The binding site on RsfS, a bacterial ribosomal silencing factor, posed a problem of mixed chemistry. Leucines and aromatic rings lay beside acidic side chains and polar loops, so a binder had to cover nonpolar surface without stripping water from polar groups and leaving them unpaired.

Target sequence: MVLERPSAALVATAARACREKKAEDLVALDVRGLTSLAEVFLLCSGGSARQVKAIADEVAQRMKAAGFRLLGAEGVREAVWVLLDYGDLVVHIFERETRAFYDLERLWGEAPRLALEGETPTAA

Starting design, an 89-residue minibinder: SSEELKEKELKAIKQFIERLGPTPHILAVLLRRLIENKLATEKDPEKIKKIEELKEEFDEIVEEFRENPDPPEEFKEKIKEIFEEIAEI

Co-folded model of the target and the binder:
Amino acid sequence: MVLERPSAALVATAARACREKKAEDLVALDVRGLTSLAEVFLLCSGGSARQVKAIADEVAQRMKAAGFRLLGAEGVREAVWVLLDYGDLVVHIFERETRAFYDLERLWGEAPRLALEGETPTAA
Amino acid sequence: SSEELKEKELKAIKQFIERLGPTPHILAVLLRRLIENKLATEKDPEKIKKIEELKEEFDEIVEEFRENPDPPEEFKEKIKEIFEEIAEI
Repeated sequence: MVLERPSAALVATAARACREKKAEDLVALDVRGLTSLAEVFLLCSGGSARQVKAIADEVAQRMKAAGFRLLGAEGVREAVWVLLDYGDLVVHIFERETRAFYDLERLWGEAPRLALEGETPTAA
Repeated sequence: SSEELKEKELKAIKQFIERLGPTPHILAVLLRRLIENKLATEKDPEKIKKIEELKEEFDEIVEEFRENPDPPEEFKEKIKEIFEEIAEI
């Protein structure tokens, strides 16, 4: 099987999980060539600590069901910035004010945004 | 190239460190992964030893400030120095 983006299945699965819990402002950043941390950062927001935790739980459940191994997780207790590490994909789930503070989209402003389900694809 | 990737990463790390705020331990997870990636690609035994020492120093700093959920500027400076040293390797 030849894939143009090895992370595509990871991203699709995680993005669906985020939408299932009504995550806001879902964005995928193609960070290849900008960092060795991952190929893609998937960012989203929740409006409360409870929603942030619910999004994180759904992502973890759906990714596990799809056979993707969780390499690391941080921040679930505080629920202001949850990081879920799947290797080629890192999922960032933020409370709104914390997302605006760190502004990862600006920090990696050179990163192309990837089209998510129902969006027009953007070439990487 | 891996050298070009390292330069872009260091720049991003420095900008990120300058903006440290709530939950710096989450950032520490990402930074630790970068140290491990450097270690995994290094072949020179003397450089490997240096990177392992910096990783131990990094882990000690993170543990020291994990109990302080709003860590001070000292945290930023110590972490920045570690990544500056790693970049010289």

The site spanned a loop (G33 to L37), several strands (including E74, W81, L83 and D85) and a largely helical stretch (F101 to W108). The binder met it mainly with its first two helices and the loop between them. Each trial was built on, and compared with, the best design so far, called the reference. All structures here were modelled, and every effect on binding should be read as a prediction drawn from them.

## Trial 1: L5K and H25L

Together, L5K in the first helix and H25L in the second ranked worse than the starting design. Binder L5 had rested against target G33, L34 and T35, while H25 had hydrogen-bonded to target E78. The pair put a charge at the former contact and removed the polar group from the latter. The variant could not be placed reliably, and neither substitution could be singled out.

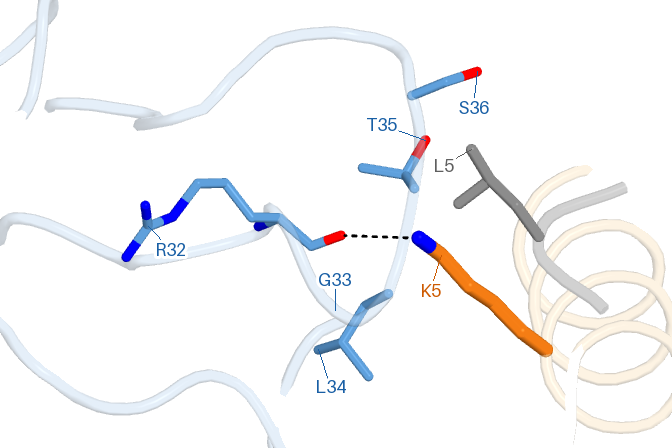
L5K near target G33, L34 and T35, with the old side chain gray, the new one orange and target residues blue. Dashes in these pictures mark polar contacts in a single prediction; the discussion ignores those that don't recur across predictions.

## Trial 2: L20R and L30A

The combination of L20R and L30A ranked far worse. Binder L20, in the loop, had only grazed target F101 and Y102, whereas L30, in the second helix, had leaned on target L37 and L83. Alanine may have left a gap between those leucines, but the binding mode was uncertain and the new arginine could also have contributed.

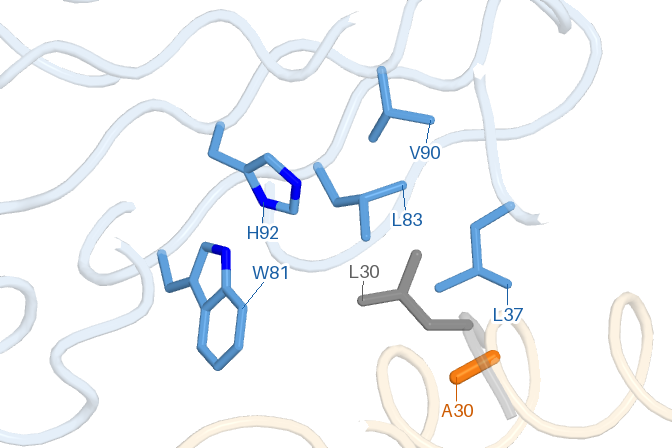
L30A with target L37, W81 and L83.

## Trial 3: F16Q

F16Q was predicted to destabilize the complex greatly. From the first helix, the phenyl ring had contacted target L104 and L107. No dependable model of the bound variant emerged, but a polar amide would plausibly be a poor partner for leucines, which offer it no hydrogen bonds.

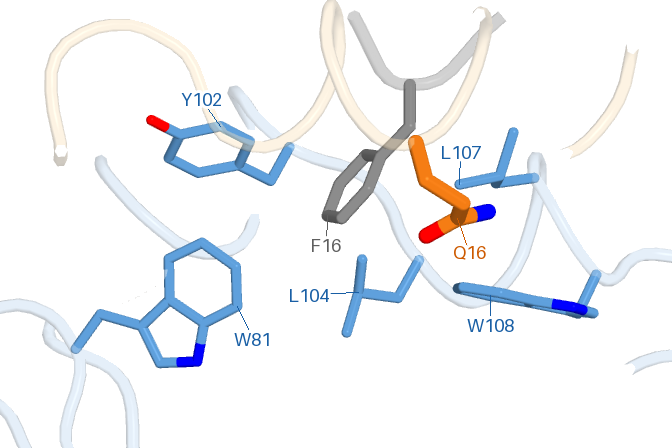
F16Q, laid onto the earlier design's pose, with target W81, L104 and L107.

## Trial 4: Q15M and L30M

Introducing Q15M and L30M gave a design that ranked worse. Binder Q15, in the first helix, had touched target L107, and L30 had touched target L37 and L83. Flexible, nonpolar methionine seemed chemically reasonable at both places, and with the pose unresolved, the contacts did not explain the decline.

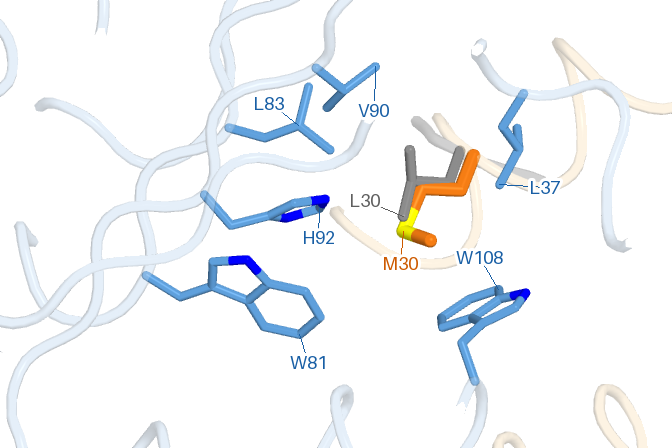
L30M among target L37, W81 and L83.

## Trial 5: A12S and R33H

A large destabilization was predicted for A12S with R33H. Binder A12, in the first helix, had sat against target W108. R33, in the second, had contacted target L37 and formed a salt bridge with D85. Serine added polarity beside an aromatic ring, and histidine offered less reach and little charge. Either could have mattered, as the variant's placement remained in doubt.

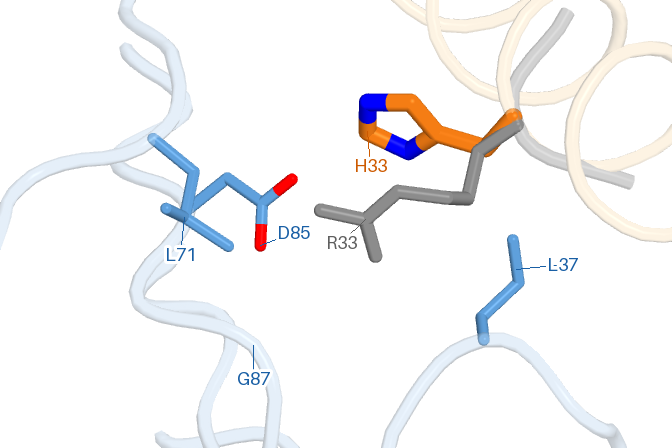
R33H, laid onto the earlier design's pose, near target L37 and D85.

## Trial 6: E9Q

On its own, E9Q ranked worse. The first-helix glutamate had hydrogen-bonded to target T35 and S36, including the S36 backbone. Glutamine lost those bonds and merely brushed target L34, and the backbone bond from binder P22 to target Y102 also disappeared. This loop probably favored a carboxylate, which can accept hydrogen bonds at both oxygens.

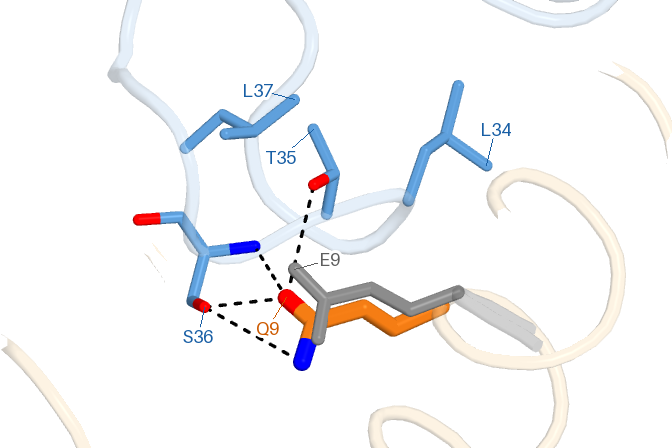
E9Q beside target L34, T35 and S36.

## Trial 7: L30F and R33Q

L30F paired with R33Q was predicted to destabilize the complex severely. Both binder positions had met target L37 from the second helix, with L30 also reaching L83 and R33 pairing with D85. A rigid ring might have crowded the leucines, and neutral glutamine could not form a salt bridge. Without a trustworthy pose, both explanations stayed tentative.

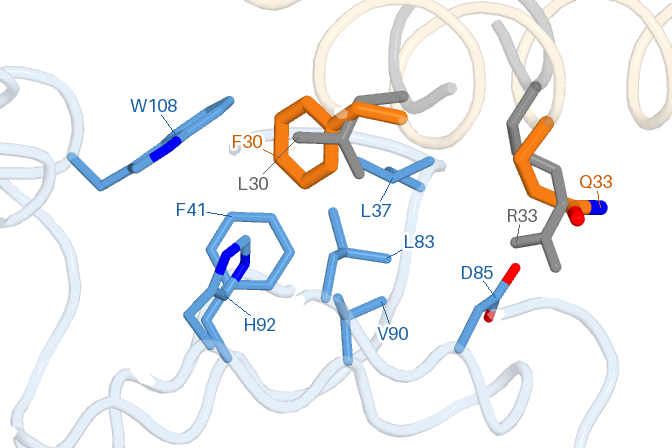
L30F and R33Q with target L37, L83 and D85.

## Trial 8: Q15L

With Q15L, the ranking was essentially unchanged, so the starting design remained the reference. Leucine lay against target L107 just as glutamine had. Making this side chain more hydrophobic brought no new partner, suggesting that the contact did not depend much on polarity.

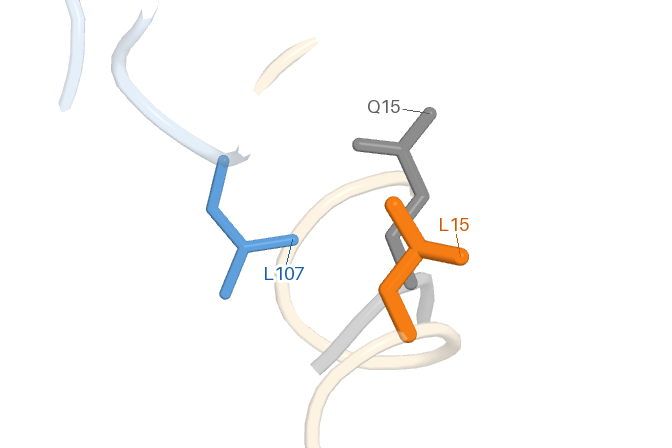
Q15L next to target L107.

## Trial 9: R19Y

The loop substitution R19Y ranked worse. Binder R19 had been close to the like charge of target R106, and tyrosine replaced that encounter with a contact to target Y102. However, binder L5 lost touch with target L34 and T35, and P22 lost its backbone bond to Y102. Those losses may have outweighed the local relief.

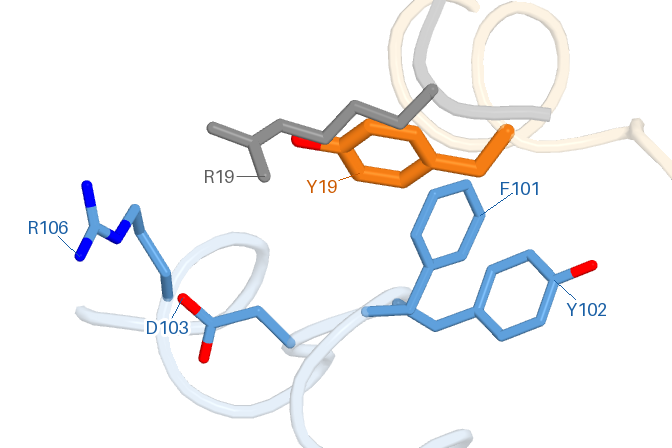
R19Y near target Y102 and R106.

## Trial 10: V29H

V29H was predicted to stabilize the complex, and the variant became the reference. From the second helix, valine had reached only target E74. Histidine extended across G72, E74, L83 and D85 and hydrogen-bonded to D85. A ring that could both cover surface and donate a hydrogen bond apparently suited these partly acidic strands.

Elsewhere, binder K8 gained a salt bridge with target E110 and R19 moved clear of target R106, while P22 lost its contacts with F101 and Y102.

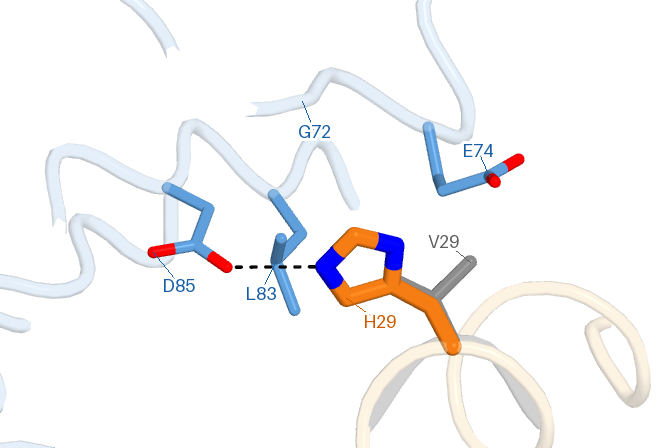
V29H with target G72, E74, L83 and D85.

## Trial 11: R19S and R33K

R19S with R33K ranked about level with the reference and was not kept. Serine retained the binder loop's contact with target Y102 but gave up the bond R19 now made to the F101 backbone. Lysine preserved the salt bridge with target D85 and the bond to the L37 backbone, and added one to the G87 backbone. Either long, basic side chain seemed able to serve at position 33.

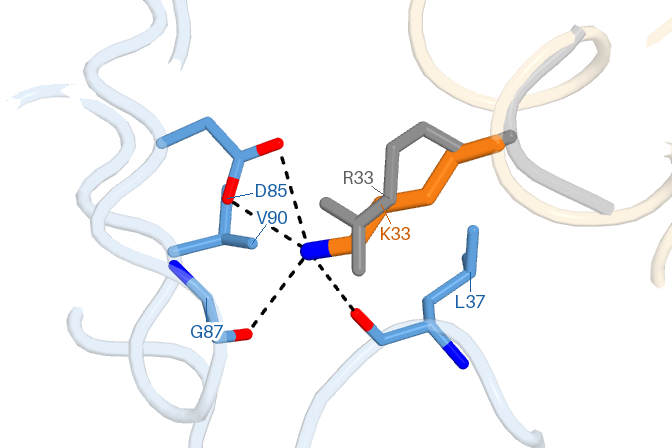
R33K near target L37, D85 and G87.

## Trial 12: L20P and L30M

Combining L20P and L30M ranked better, and both were carried forward. Binder L20 had had no consistent target partner, whereas proline met target F101 and made a backbone hydrogen bond to Y102, although binder T23 lost its own bond to Y102. M30 kept leucine's contacts with target L37 and L83.

Proline restricts the backbone and may have held the loop in a useful shape. Still, neither substitution was tested alone, and L30M had also been part of the pair that ranked worse in trial 4.

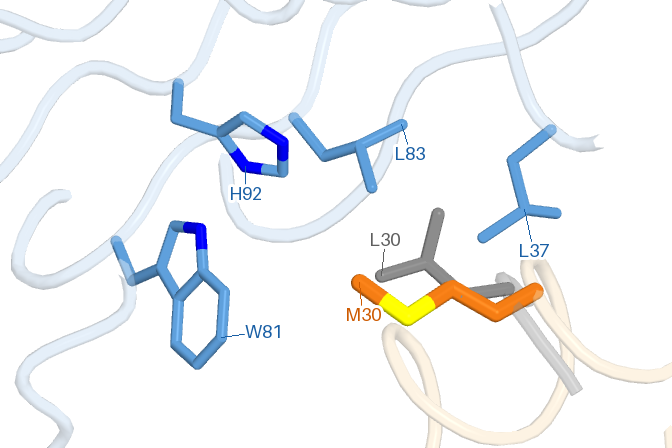
L30M with target L37, W81, L83 and H92.

## Trial 13: E9D and L34E

The design carrying E9D and L34E ranked far worse. Aspartate kept the hydrogen bonds to target T35 and S36, but glutamate at binder position 34, in the second helix, lost leucine's contact with target L37. Binder K8 shifted from target E110 toward G33 and L34, while F16 separated from target W81 and P20 from F101. Putting a charge where two leucines had met was a plausible cause, though this trial alone could not establish it.

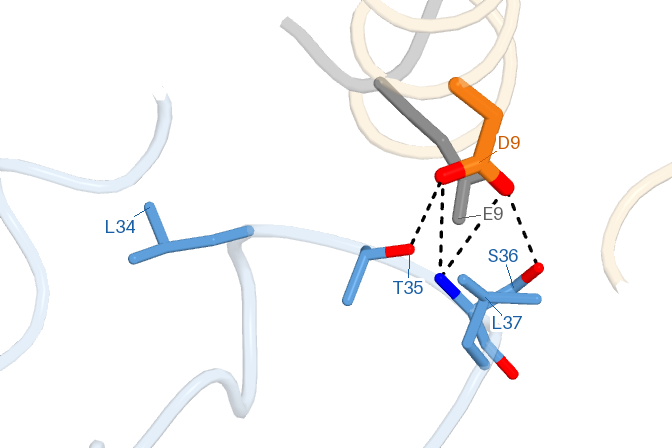
E9D beside target T35, S36 and L37.

## Trial 14: M30Q

For M30Q, the prediction was a less stable complex. Glutamine still touched target L37 and L83 and even hydrogen-bonded to D85, but binder I26 lost contact with L83 and P20 lost its bond to target Y102. The new bond apparently did not repay the cost of placing an amide between leucines.

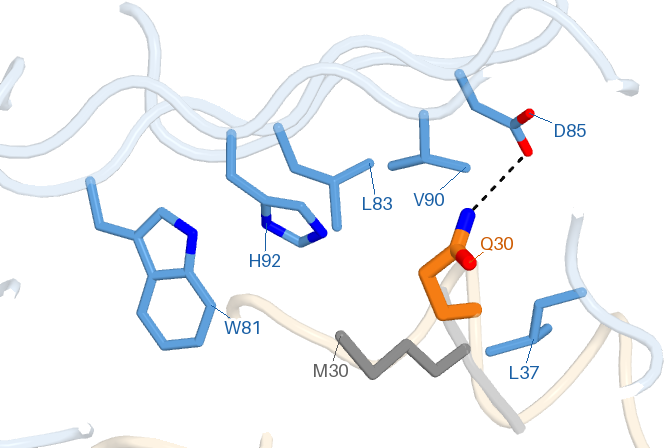
M30Q among target L37, L83 and D85.

## Trial 15: F16L and H25L

F16L and H25L together were predicted to stabilize the complex, giving a new reference. Binder F16 had by now been resting on target W81, and leucine reached both W81 and L107. Unlike the glutamine of trial 3, it kept the position nonpolar. Residue 25 only skimmed target E74 before and after. The contacts pointed toward position 16, but the gain belonged to the pair.

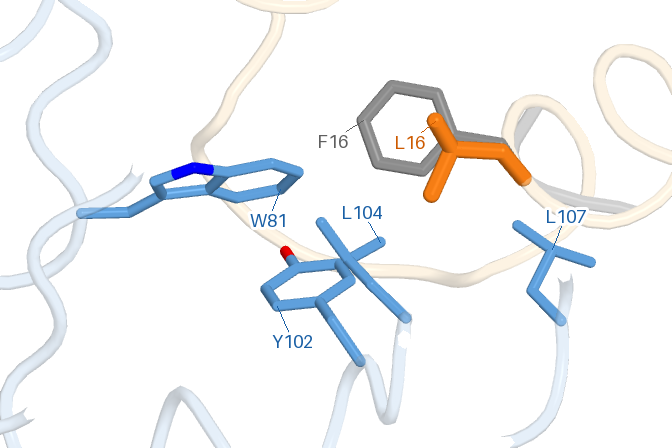
F16L with target W81, L104 and L107.

## Trial 16: A12V

A12V ranked far worse. Valine kept alanine's contact with target W108 and added L107, yet binder L5 lost target T35 and L16 lost W81. The branched side chain may have wedged the first helix away, showing how a local gain in contact can come at the expense of the wider fit.

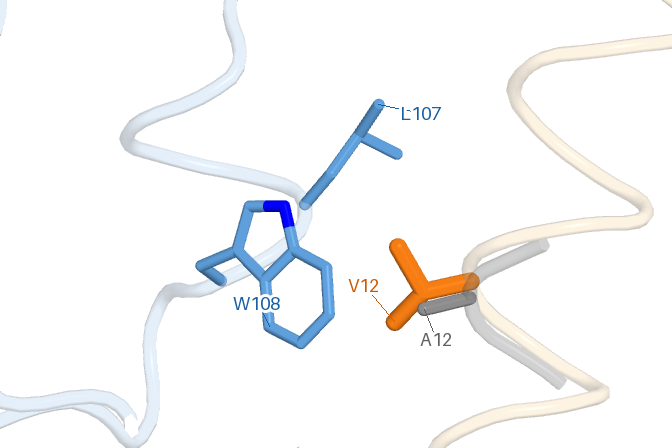
A12V against target L107 and W108.

## Trial 17: E9D

Tested alone, E9D left predicted stability about the same and was not adopted. The shorter acid kept the hydrogen bonds to target T35 and S36. Binder K8 traded its E110 salt bridge for a bond to the target G33 backbone, L5 gained target S36, and L16 lost W81. Set beside E9Q, this suggested that the carboxylate mattered more than its reach. It also implicated L34E in trial 13, although the reference had since changed.

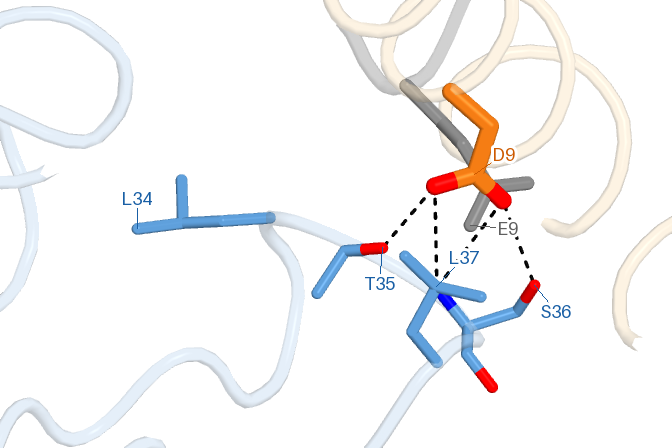
E9D with target L34, T35 and S36.

## Trial 18: L5Y and L25Q

L5Y with L25Q ranked worse. Tyrosine kept binder L5's contacts with target G33, L34 and T35, extended to S36, and hydrogen-bonded to the T35 and S36 backbone. Glutamine at position 25, like leucine, hardly reached target E74. The contacts did not account for the result, and neither substitution could be blamed alone.

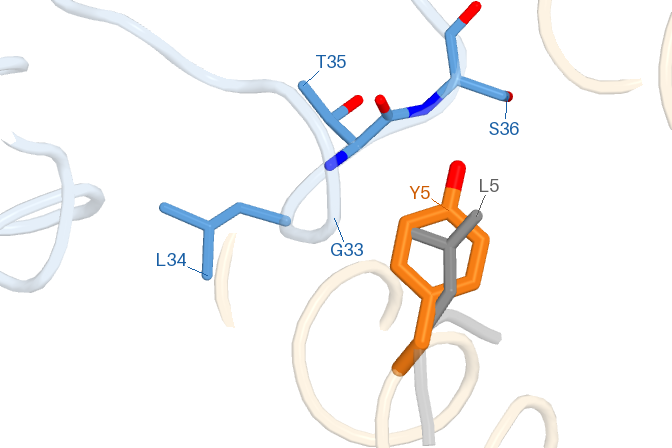
L5Y along target G33, L34, T35 and S36.

## The resulting design and what the predictions favored

The best design overall came from trial 15 and carried F16L, L20P, H25L, V29H and L30M. It ranked far better than the start, and its interface was predicted with confidence.

Final sequence: SSEELKEKELKAIKQLIERPGPTPLILAHMLRRLIENKLATEKDPEKIKKIEELKEEFDEIVEEFRENPDPPEEFKEKIKEIFEEIAEI

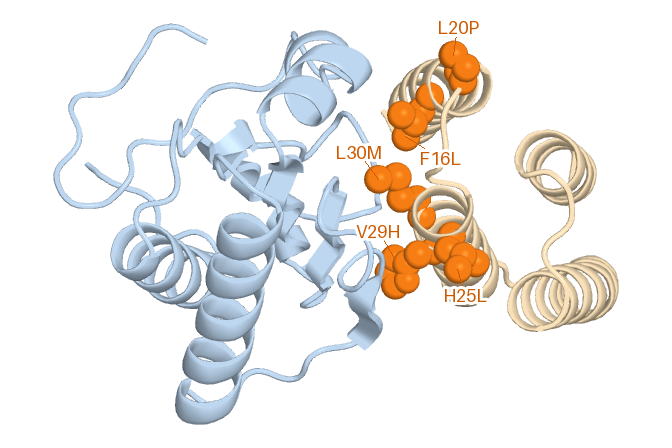
The whole final complex, with the target pale blue, the binder pale orange and the side chains that differ from the start as orange spheres.

The predictions favored a nonpolar center, with binder L16, I26, M30 and L34 covering target L37, W81, L83 and L107, and a small alanine at position 12 against target W108. In the binder loop, R19, P20 and T23 engaged target F101 and Y102, while L5 covered the target's G33 to T35 loop.

Around that center, the favored polar groups had specific partners: an acid at binder position 9 for target T35 and S36, and histidine at 29 and arginine or lysine at 33 for target D85. Binder N37 also bonded to target S36, and K8 and R66 paired with target E110 and E74, though these positions were never varied.

The predictions argued against amides at binder positions 9, 16 and 30, added bulk at 12, tyrosine at 19 and, less directly, an acid at 34. Extra contacts were favored only in some cases, so each had to be weighed against what it displaced elsewhere in the interface.